# Minibinder design review: methionine sulfoxide reductase MsrB

This site on peptide methionine sulfoxide reductase MsrB is made largely of loops, where exposed aromatic rings and prolines sit among charged side chains and backbone polar groups. A binder has to cover the nonpolar surfaces without stranding their polar neighbours. All structures and binding outcomes here are computed predictions, and none comes from an assay.

Target sequence: MARSSEEWKDKVKDKLDANQMNVCFGAGTEPPFTGKYWDHHEKGHYECTVCGQNLFDSNTKYDSGSGWPSFYDVVEKSNLKLEEDLSLGMRRVEVLCSNCGSHLGHVFEDGPQPTGLRYCINSASLQFVAEDGTRDEAEGGEGQEDTTSEGGQGSGGEY

Starting 90-residue binder: QRRERYILAAYLLQQARLFPLMEKVIEEALDDEELRRDFEEFNEAVRKRDFARAEKLFKRIRERIGRKFLELGGSEEELKRFEYLAYNPQ

In silico complex, binder last:
């Protein structure tokens, strides 16, 4: 029933670019200010770009002063998996998509009210969906005109 | 003022508050014509949403700043700590 991380990687390898694959499944990091969503303010929600699970609502997005998208809450706690990260003698809490295991980012306790939390998330792990259902199509290149996604699929299924 | 003009430099200086040698390295980078140009081109790449170019410039800036830090006697351990804090989602 649930796909393994390796099965998800195979399923999306022809849809995601190398940077997205490296962030979601590898040890890659998104440099600050280079992602699509750090300065994004449109209303809608953000799905896992790998499996389509709903992760964050735009109402919880805020400007943290960093070069990554930040949210003070998740749509459902069970949609995230949290793991301790002790790298380099520092304790951080890694945030993963609970459905596909995609790396999303980290959560910190220096966020605003009401939660006090800051989910610092890589744009490469997210796909924005506007209130009217329009998807922000990912593209390997830049400087192209926006094209509205025509087909919704894959965001269905169990959550 | 000049530091605030460059989005990446401003961010890095904020992250370097507990790293005095790195703070000095970044401030001196703004006086280096080649690095200052890299910071300026990073701004332009971000503004134009040329993310591939922004990433290339980021990697070049990171490499050059790191090299200057080591040349001035910084430790590799401290550099790795700074890079972990500054270049991964916090």
């Amino acid at each position: 029933m649930a796909r393994s991380s390796e099965e998800w990687k195979d399923k999306v390898k022809d849809k995601l670019d190398a940077n997205q694959m490296n962030v979601c499944f590898g040890a890659g990091t998104e440099p600050p200010f280079t992602g699509k969503y750090w300065d994004h303010h449109e209303k809608g929600h953000y799905e896992c770009t790998v499996c389509g699970q709903n992760l964050f609502d735009s109402n919880t997005k805020y400007d943290s002063g960093s070069g990554w998208p930040s949210f003070y809450d998740v749509v459902e706690k069970s949609n995230l998996k949290l793991e301790e990260d002790l790298s380099l003698g520092m304790r951080r809490v890694e945030v993963l998509c609970s459905n596909c295991g995609s790396h999303l980012g980290h959560v910190f306790e220096d966020g605003p009210q009401p939660t006090g939390l800051r989910y610092c998330i890589n744009s490469a792990s997210l796909q924005f969906v506007a209130e009217d259902g329009t998807r922000d199509e990912a593209e390997g290149g830049e400087g192209q005109e926006d094209t509205t996604s025509e087909g919704g699929q894959g965001s269905g299924g169990e959550y | 003022q000049r530091r605030e003009r460059y989005i990446l430099a401003a961010y890095l200086l904020q992250q370097a508050r507990l790293f005095p040698l790195m703070e000095k390295v970044i401030e001196e980078a703004l006086d280096d014509e080649e690095l200052r140009r890299d910071f300026e081109e990073f701004n332009e790449a971000v503004r134009k949403r040329d993310f591939a170019r922004a990433e290339k410039l980021f990697k070049r800036i990171r490499e050059r700043i790191g090299r200057k830090f080591l040349e001035l006697g910084g430790s590799e351990e401290e550099l790795k700590r700074f890079e972990y804090l500054a270049y991964n989602p916090q």

## A86P

Binder A86, in helix 5, only grazes target P32 and W68. Relative to the starting design, A86P makes the predicted interaction far weaker. The mutant has no reliable bound structure, plausibly because proline removes a backbone hydrogen-bond donor and strains the helix. The start remains the current lead.

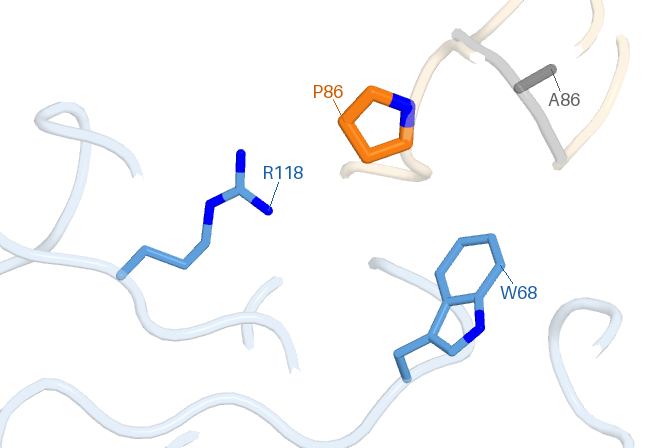
A86P laid onto the earlier pose near target W68 and R118, with the old side chain gray, the new one orange and target residues blue. Dashes in these pictures mark polar contacts in a single prediction; the description keeps to bonds found in a majority of the models.

## F42I

Binder F42, in helix 3, rests against target F33 and T34. Predicted affinity after F42I stands far below that of the current lead. No dependable binding geometry emerges, which suggests that branched isoleucine cannot replace a broad aromatic ring here. F42 stays.

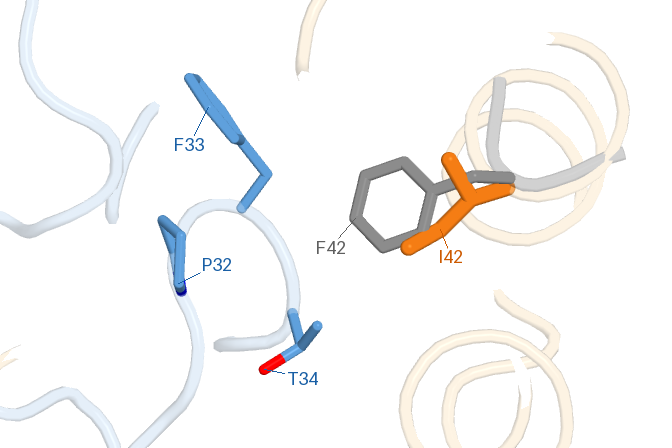
F42I laid onto the earlier pose, with target P32, F33 and T34.

## F58L

Binder F58, in helix 4, covers target P31 and P32. For the F58L mutant, we'd expect binding to be far weaker than the current lead's. Its placement on the target becomes uncertain. Proline rings stack well against aromatic faces, and leucine probably gives up that interaction. The edit is dropped.

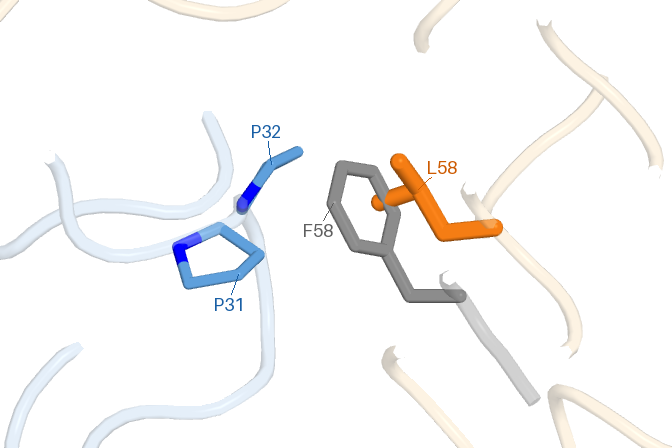
F58L with target P31 and P32.

## F51S

Binder F51, in helix 4, lies against target T34, G35 and K36. With F51S, predicted binding goes up. S51 hydrogen-bonds to the backbone of target T34, while binder N88 loses its contact with target T29. A small hydroxyl likely suits this polar stretch of loop better than a bulky ring does. This mutant becomes the current lead.

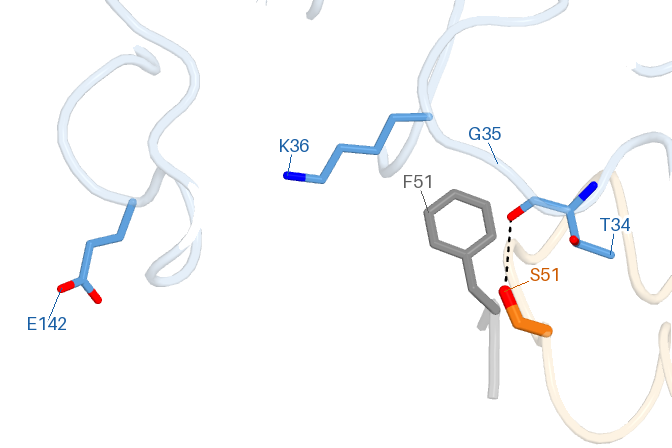
F51S with target T34, G35, K36 and E142.

## P89D

In the current lead, P89 of the binder's C-terminal loop touches target W68 and C120, and its backbone hydrogen-bonds to target H106. Swapping in P89D is predicted to give a stronger binder. D89 hydrogen-bonds to target T29, and its backbone bonds to target R92. The added polar contact, and perhaps a freer backbone, may outweigh the lost packing. P89D is carried forward with F51S.

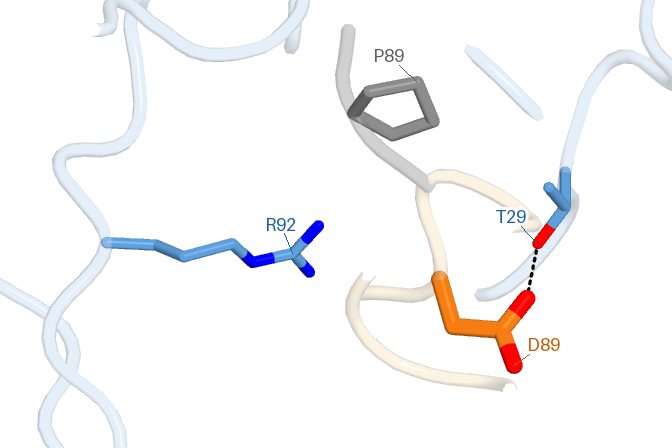
P89D with target T29 and R92, the old binder laid onto the new pose.

## A86P alongside F51S and P89D

Binder A86 in helix 5 now brushes only target W68. Computed binding strength for the A86P mutant seems far lower than for the current lead. Again no reliable complex forms in the model, consistent with a helix distortion that the other edits do not relieve. Alanine stays.

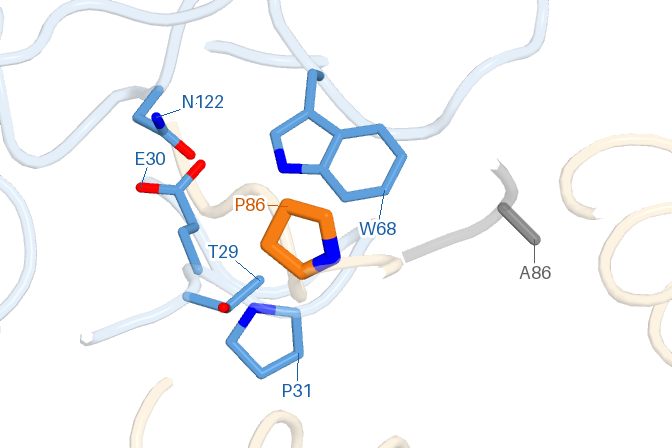
A86P laid onto the earlier pose, with target T29, E30, P31, W68 and N122.

## F42P

Binder F42 still sits against target F33 and T34. Relative to the current lead, F42P makes the modelled interaction far weaker, and the mutant cannot be placed with confidence. As with isoleucine, loss of the ring is the likely cause, and proline may also bend helix 3. The edit is discarded.

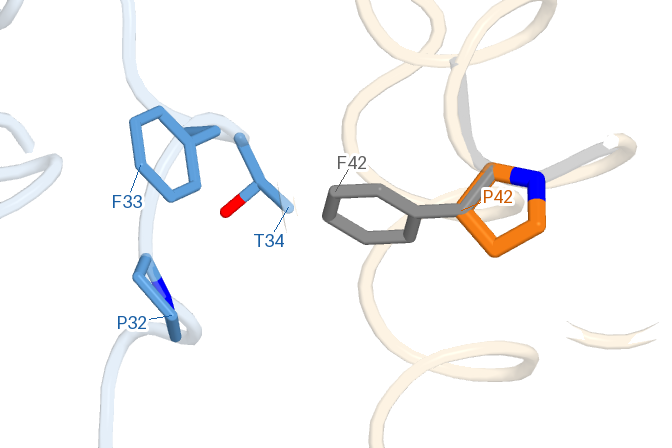
F42P laid onto the earlier pose, with target P32, F33 and T34.

## A9P

Binder A9, in helix 1, makes no persistent contact with the target. Predicted affinity after A9P stands above that of the current lead. P9 makes no persistent contact either, so the contacts do not explain the gain. A9P joins F51S and P89D in the current lead.

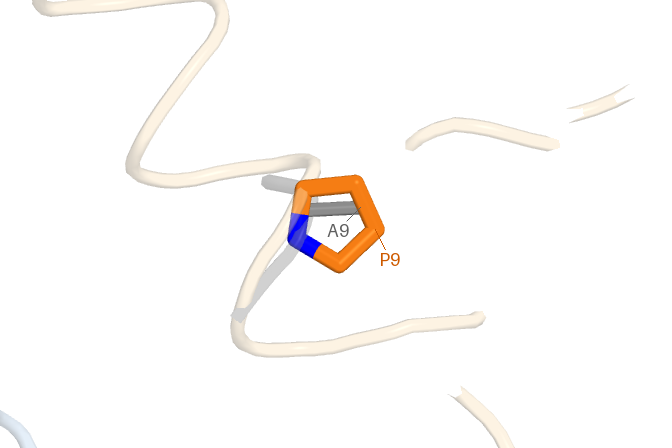
A9P, with no target residue close enough to draw.

## F58M

The ring of binder F58 lies over target P31 and P32. For the F58M mutant, we'd expect binding to be far weaker than the current lead's. M58 still touches both prolines, but contacts shift elsewhere. Binder Y11, N88 and Q90 gain packing with target P32, T29 and W68, respectively. Binder I7 loses target W38, binder V46 loses target F33, and binder Y84 loses its hydrogen bond to target D85.

Taken with F58L, this suggests that hydrophobicity alone is insufficient and that the flat, rigid ring helps seat the whole binder. F58 is retained.

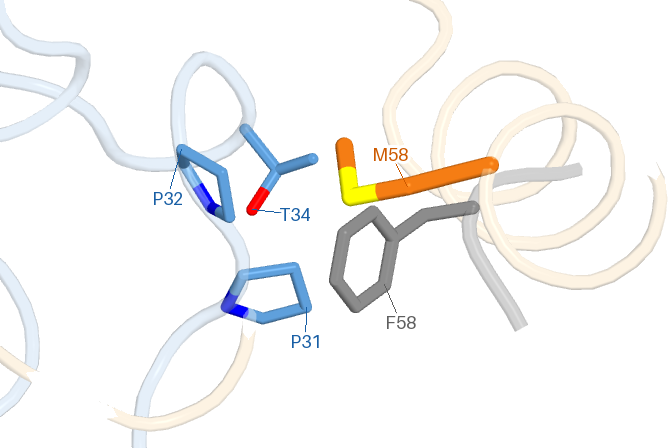
F58M with target P31, P32 and T34.

## N88G

Binder N88, in the C-terminal loop, now leans on target W68 and hydrogen-bonds to target H106. With N88G, predicted binding goes down sharply. Both contacts give way to a backbone hydrogen bond with target T29. Binder Q90 also loses its bonds to the backbone of target V23 and G26, and its packing against target A27. Asparagine probably holds the tail in position, and it stays.

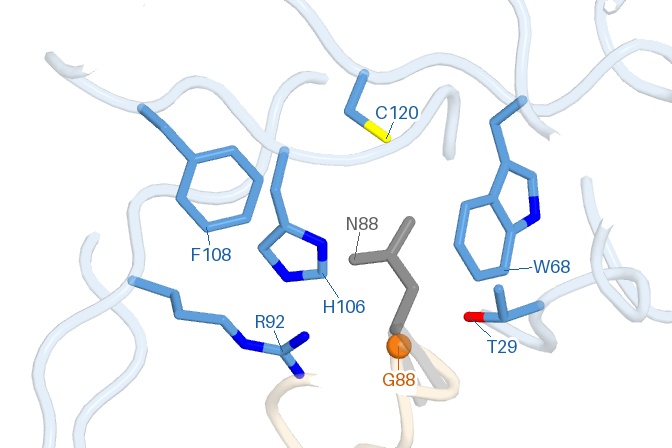
N88G with target T29, W68, R92, H106, F108 and C120.

## N88R

This edit replaces the same binder asparagine, the partner of target W68 and H106, with a long, charged side chain. Swapping in N88R is expected to leave a far weaker binder. R88 hydrogen-bonds to the backbone of target A27, touches target T29 and bonds through its own backbone to target R92. The backbone of binder D89 gains a bond to target T29.

Yet binder Q90 loses the same contacts as with glycine. Both mutants point to a specific fit of asparagine that new hydrogen bonds apparently cannot replace. The current lead is unchanged.

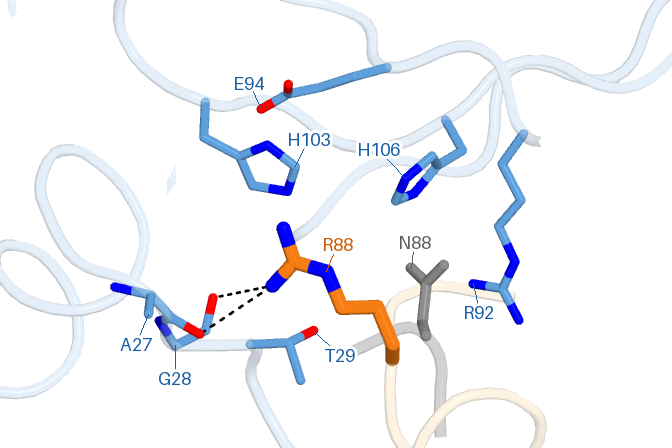
N88R with target A27, G28, T29, R92, E94, H103 and H106.

## V46P

Binder V46, in helix 3, contacts target F33. Modelled binding strength for the V46P mutant seems far lower than for the current lead. P46 still touches target F33, and binder L8 now does too, so lost contacts do not account for the drop. Strain from proline in the helix is a plausible cause. Valine is kept.

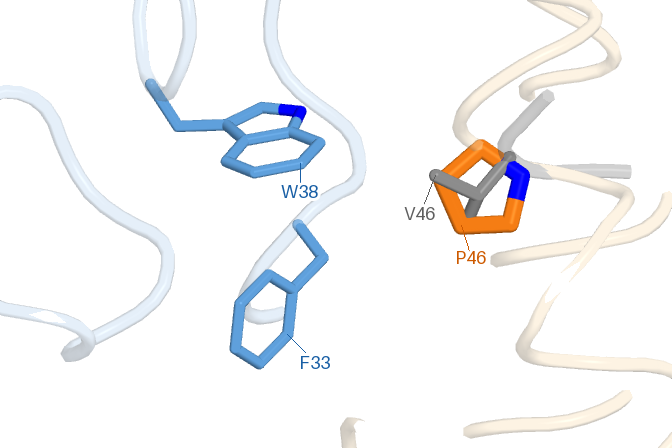
V46P with target F33 and W38.

## R49L

Binder R49, in the loop between helices 3 and 4, forms a salt bridge with target D39. Relative to the current lead, R49L makes the predicted interaction far weaker. L49 finds no lasting partner on the target. Leucine cannot pair with a carboxylate, so the missing salt bridge probably explains the loss. R49 stays.

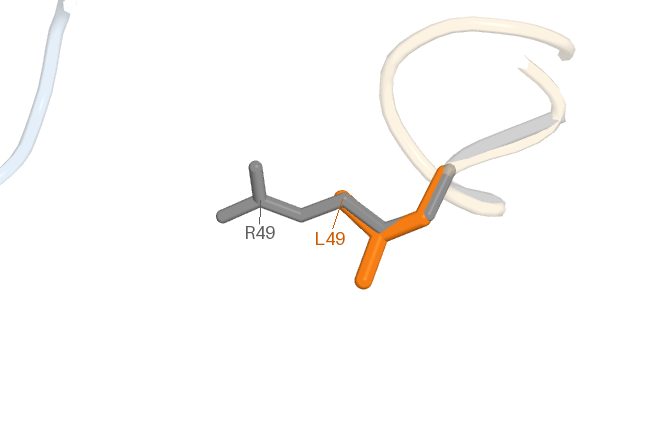
R49L, the old binder laid onto the new pose, with no target residue close enough to draw.

## A86Y

Binder A86, in helix 5, has only a glancing contact with target W68. Computed affinity after A86Y stands far below that of the current lead. Y86 also just skims that tryptophan, and binder Y11 loses its packing there. The hydrogen bonds from binder N88 to target H106 and from binder Q90 to the backbone of target V23 disappear too.

Together with the proline mutants, this suggests that the position needs a small, helix-compatible residue. The edit is dropped.

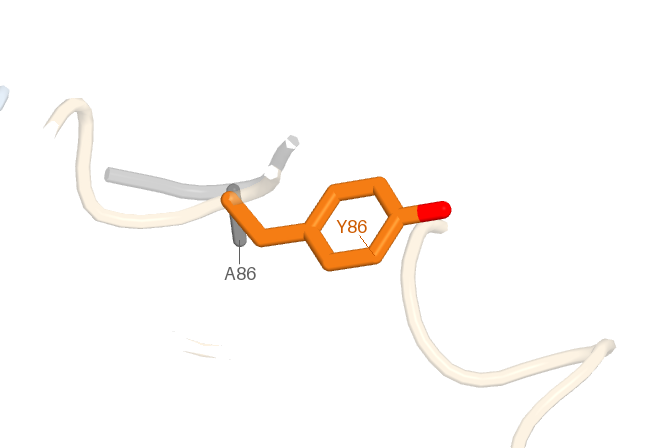
A86Y, with no target residue close enough to draw.

## K80L

Binder K80, in helix 5, only just reaches target L88. For the K80L mutant, we'd expect binding roughly on par with the current lead's. L80 does settle against target L88, but this nonpolar contact may be too peripheral to matter. The edit is not carried forward.

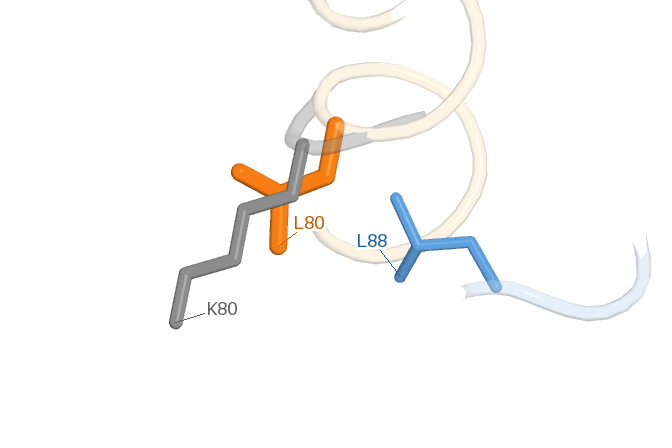
K80L with target L88.

## The design with A9P, F51S and P89D

The best design overall carries A9P, F51S and P89D. It is predicted to bind far more strongly than the start, and its interface is modelled with confidence.

Final sequence: QRRERYILPAYLLQQARLFPLMEKVIEEALDDEELRRDFEEFNEAVRKRDSARAEKLFKRIRERIGRKFLELGGSEEELKRFEYLAYNDQ

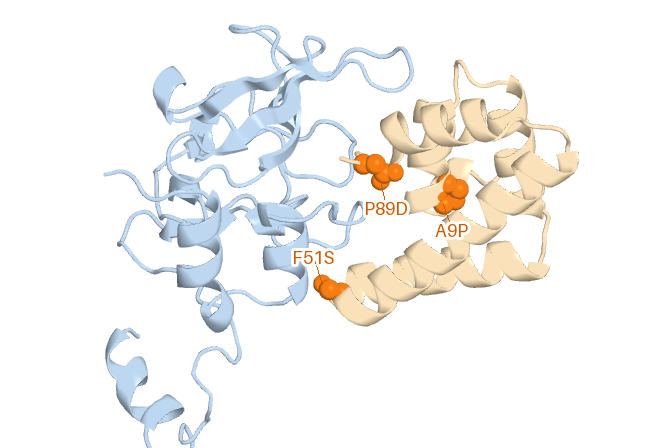
The whole final complex, with the target pale blue, the binder pale orange and side chains that differ from the start as orange spheres.

## What this target wants

The predictions favor aromatic rings against the target's P31–T34 loop, with binder F58 over the two prolines and binder F42 against F33 and T34. Binder I7, Y11 and V46 extend this packing around target F33, W38 and W68. Beside that patch, polar partners are favored: a positive binder R49 for target D39, and a small hydrogen-bonding S51 for the backbone of target T34.

In the binder's tail, the predictions favor N88 against target W68 and H106, which appears to position binder Q90 along the target backbone. Aspartate is preferred to proline at 89, although the final model shows only its backbone bond to target R92. Binder R81 and Y84 cover target L88 and M90, with Y84 also hydrogen-bonding to target D85 and R92, but no edit tests either position.

The predictions argue against aliphatic replacements for binder F42 or F58, leucine at 49, glycine or arginine at 88, and bulk at 86. They also disfavor proline at the helical positions 42, 46 and 86. Its predicted benefit at position 9, which has no lasting target contact, remains unexplained and is no basis for a general rule.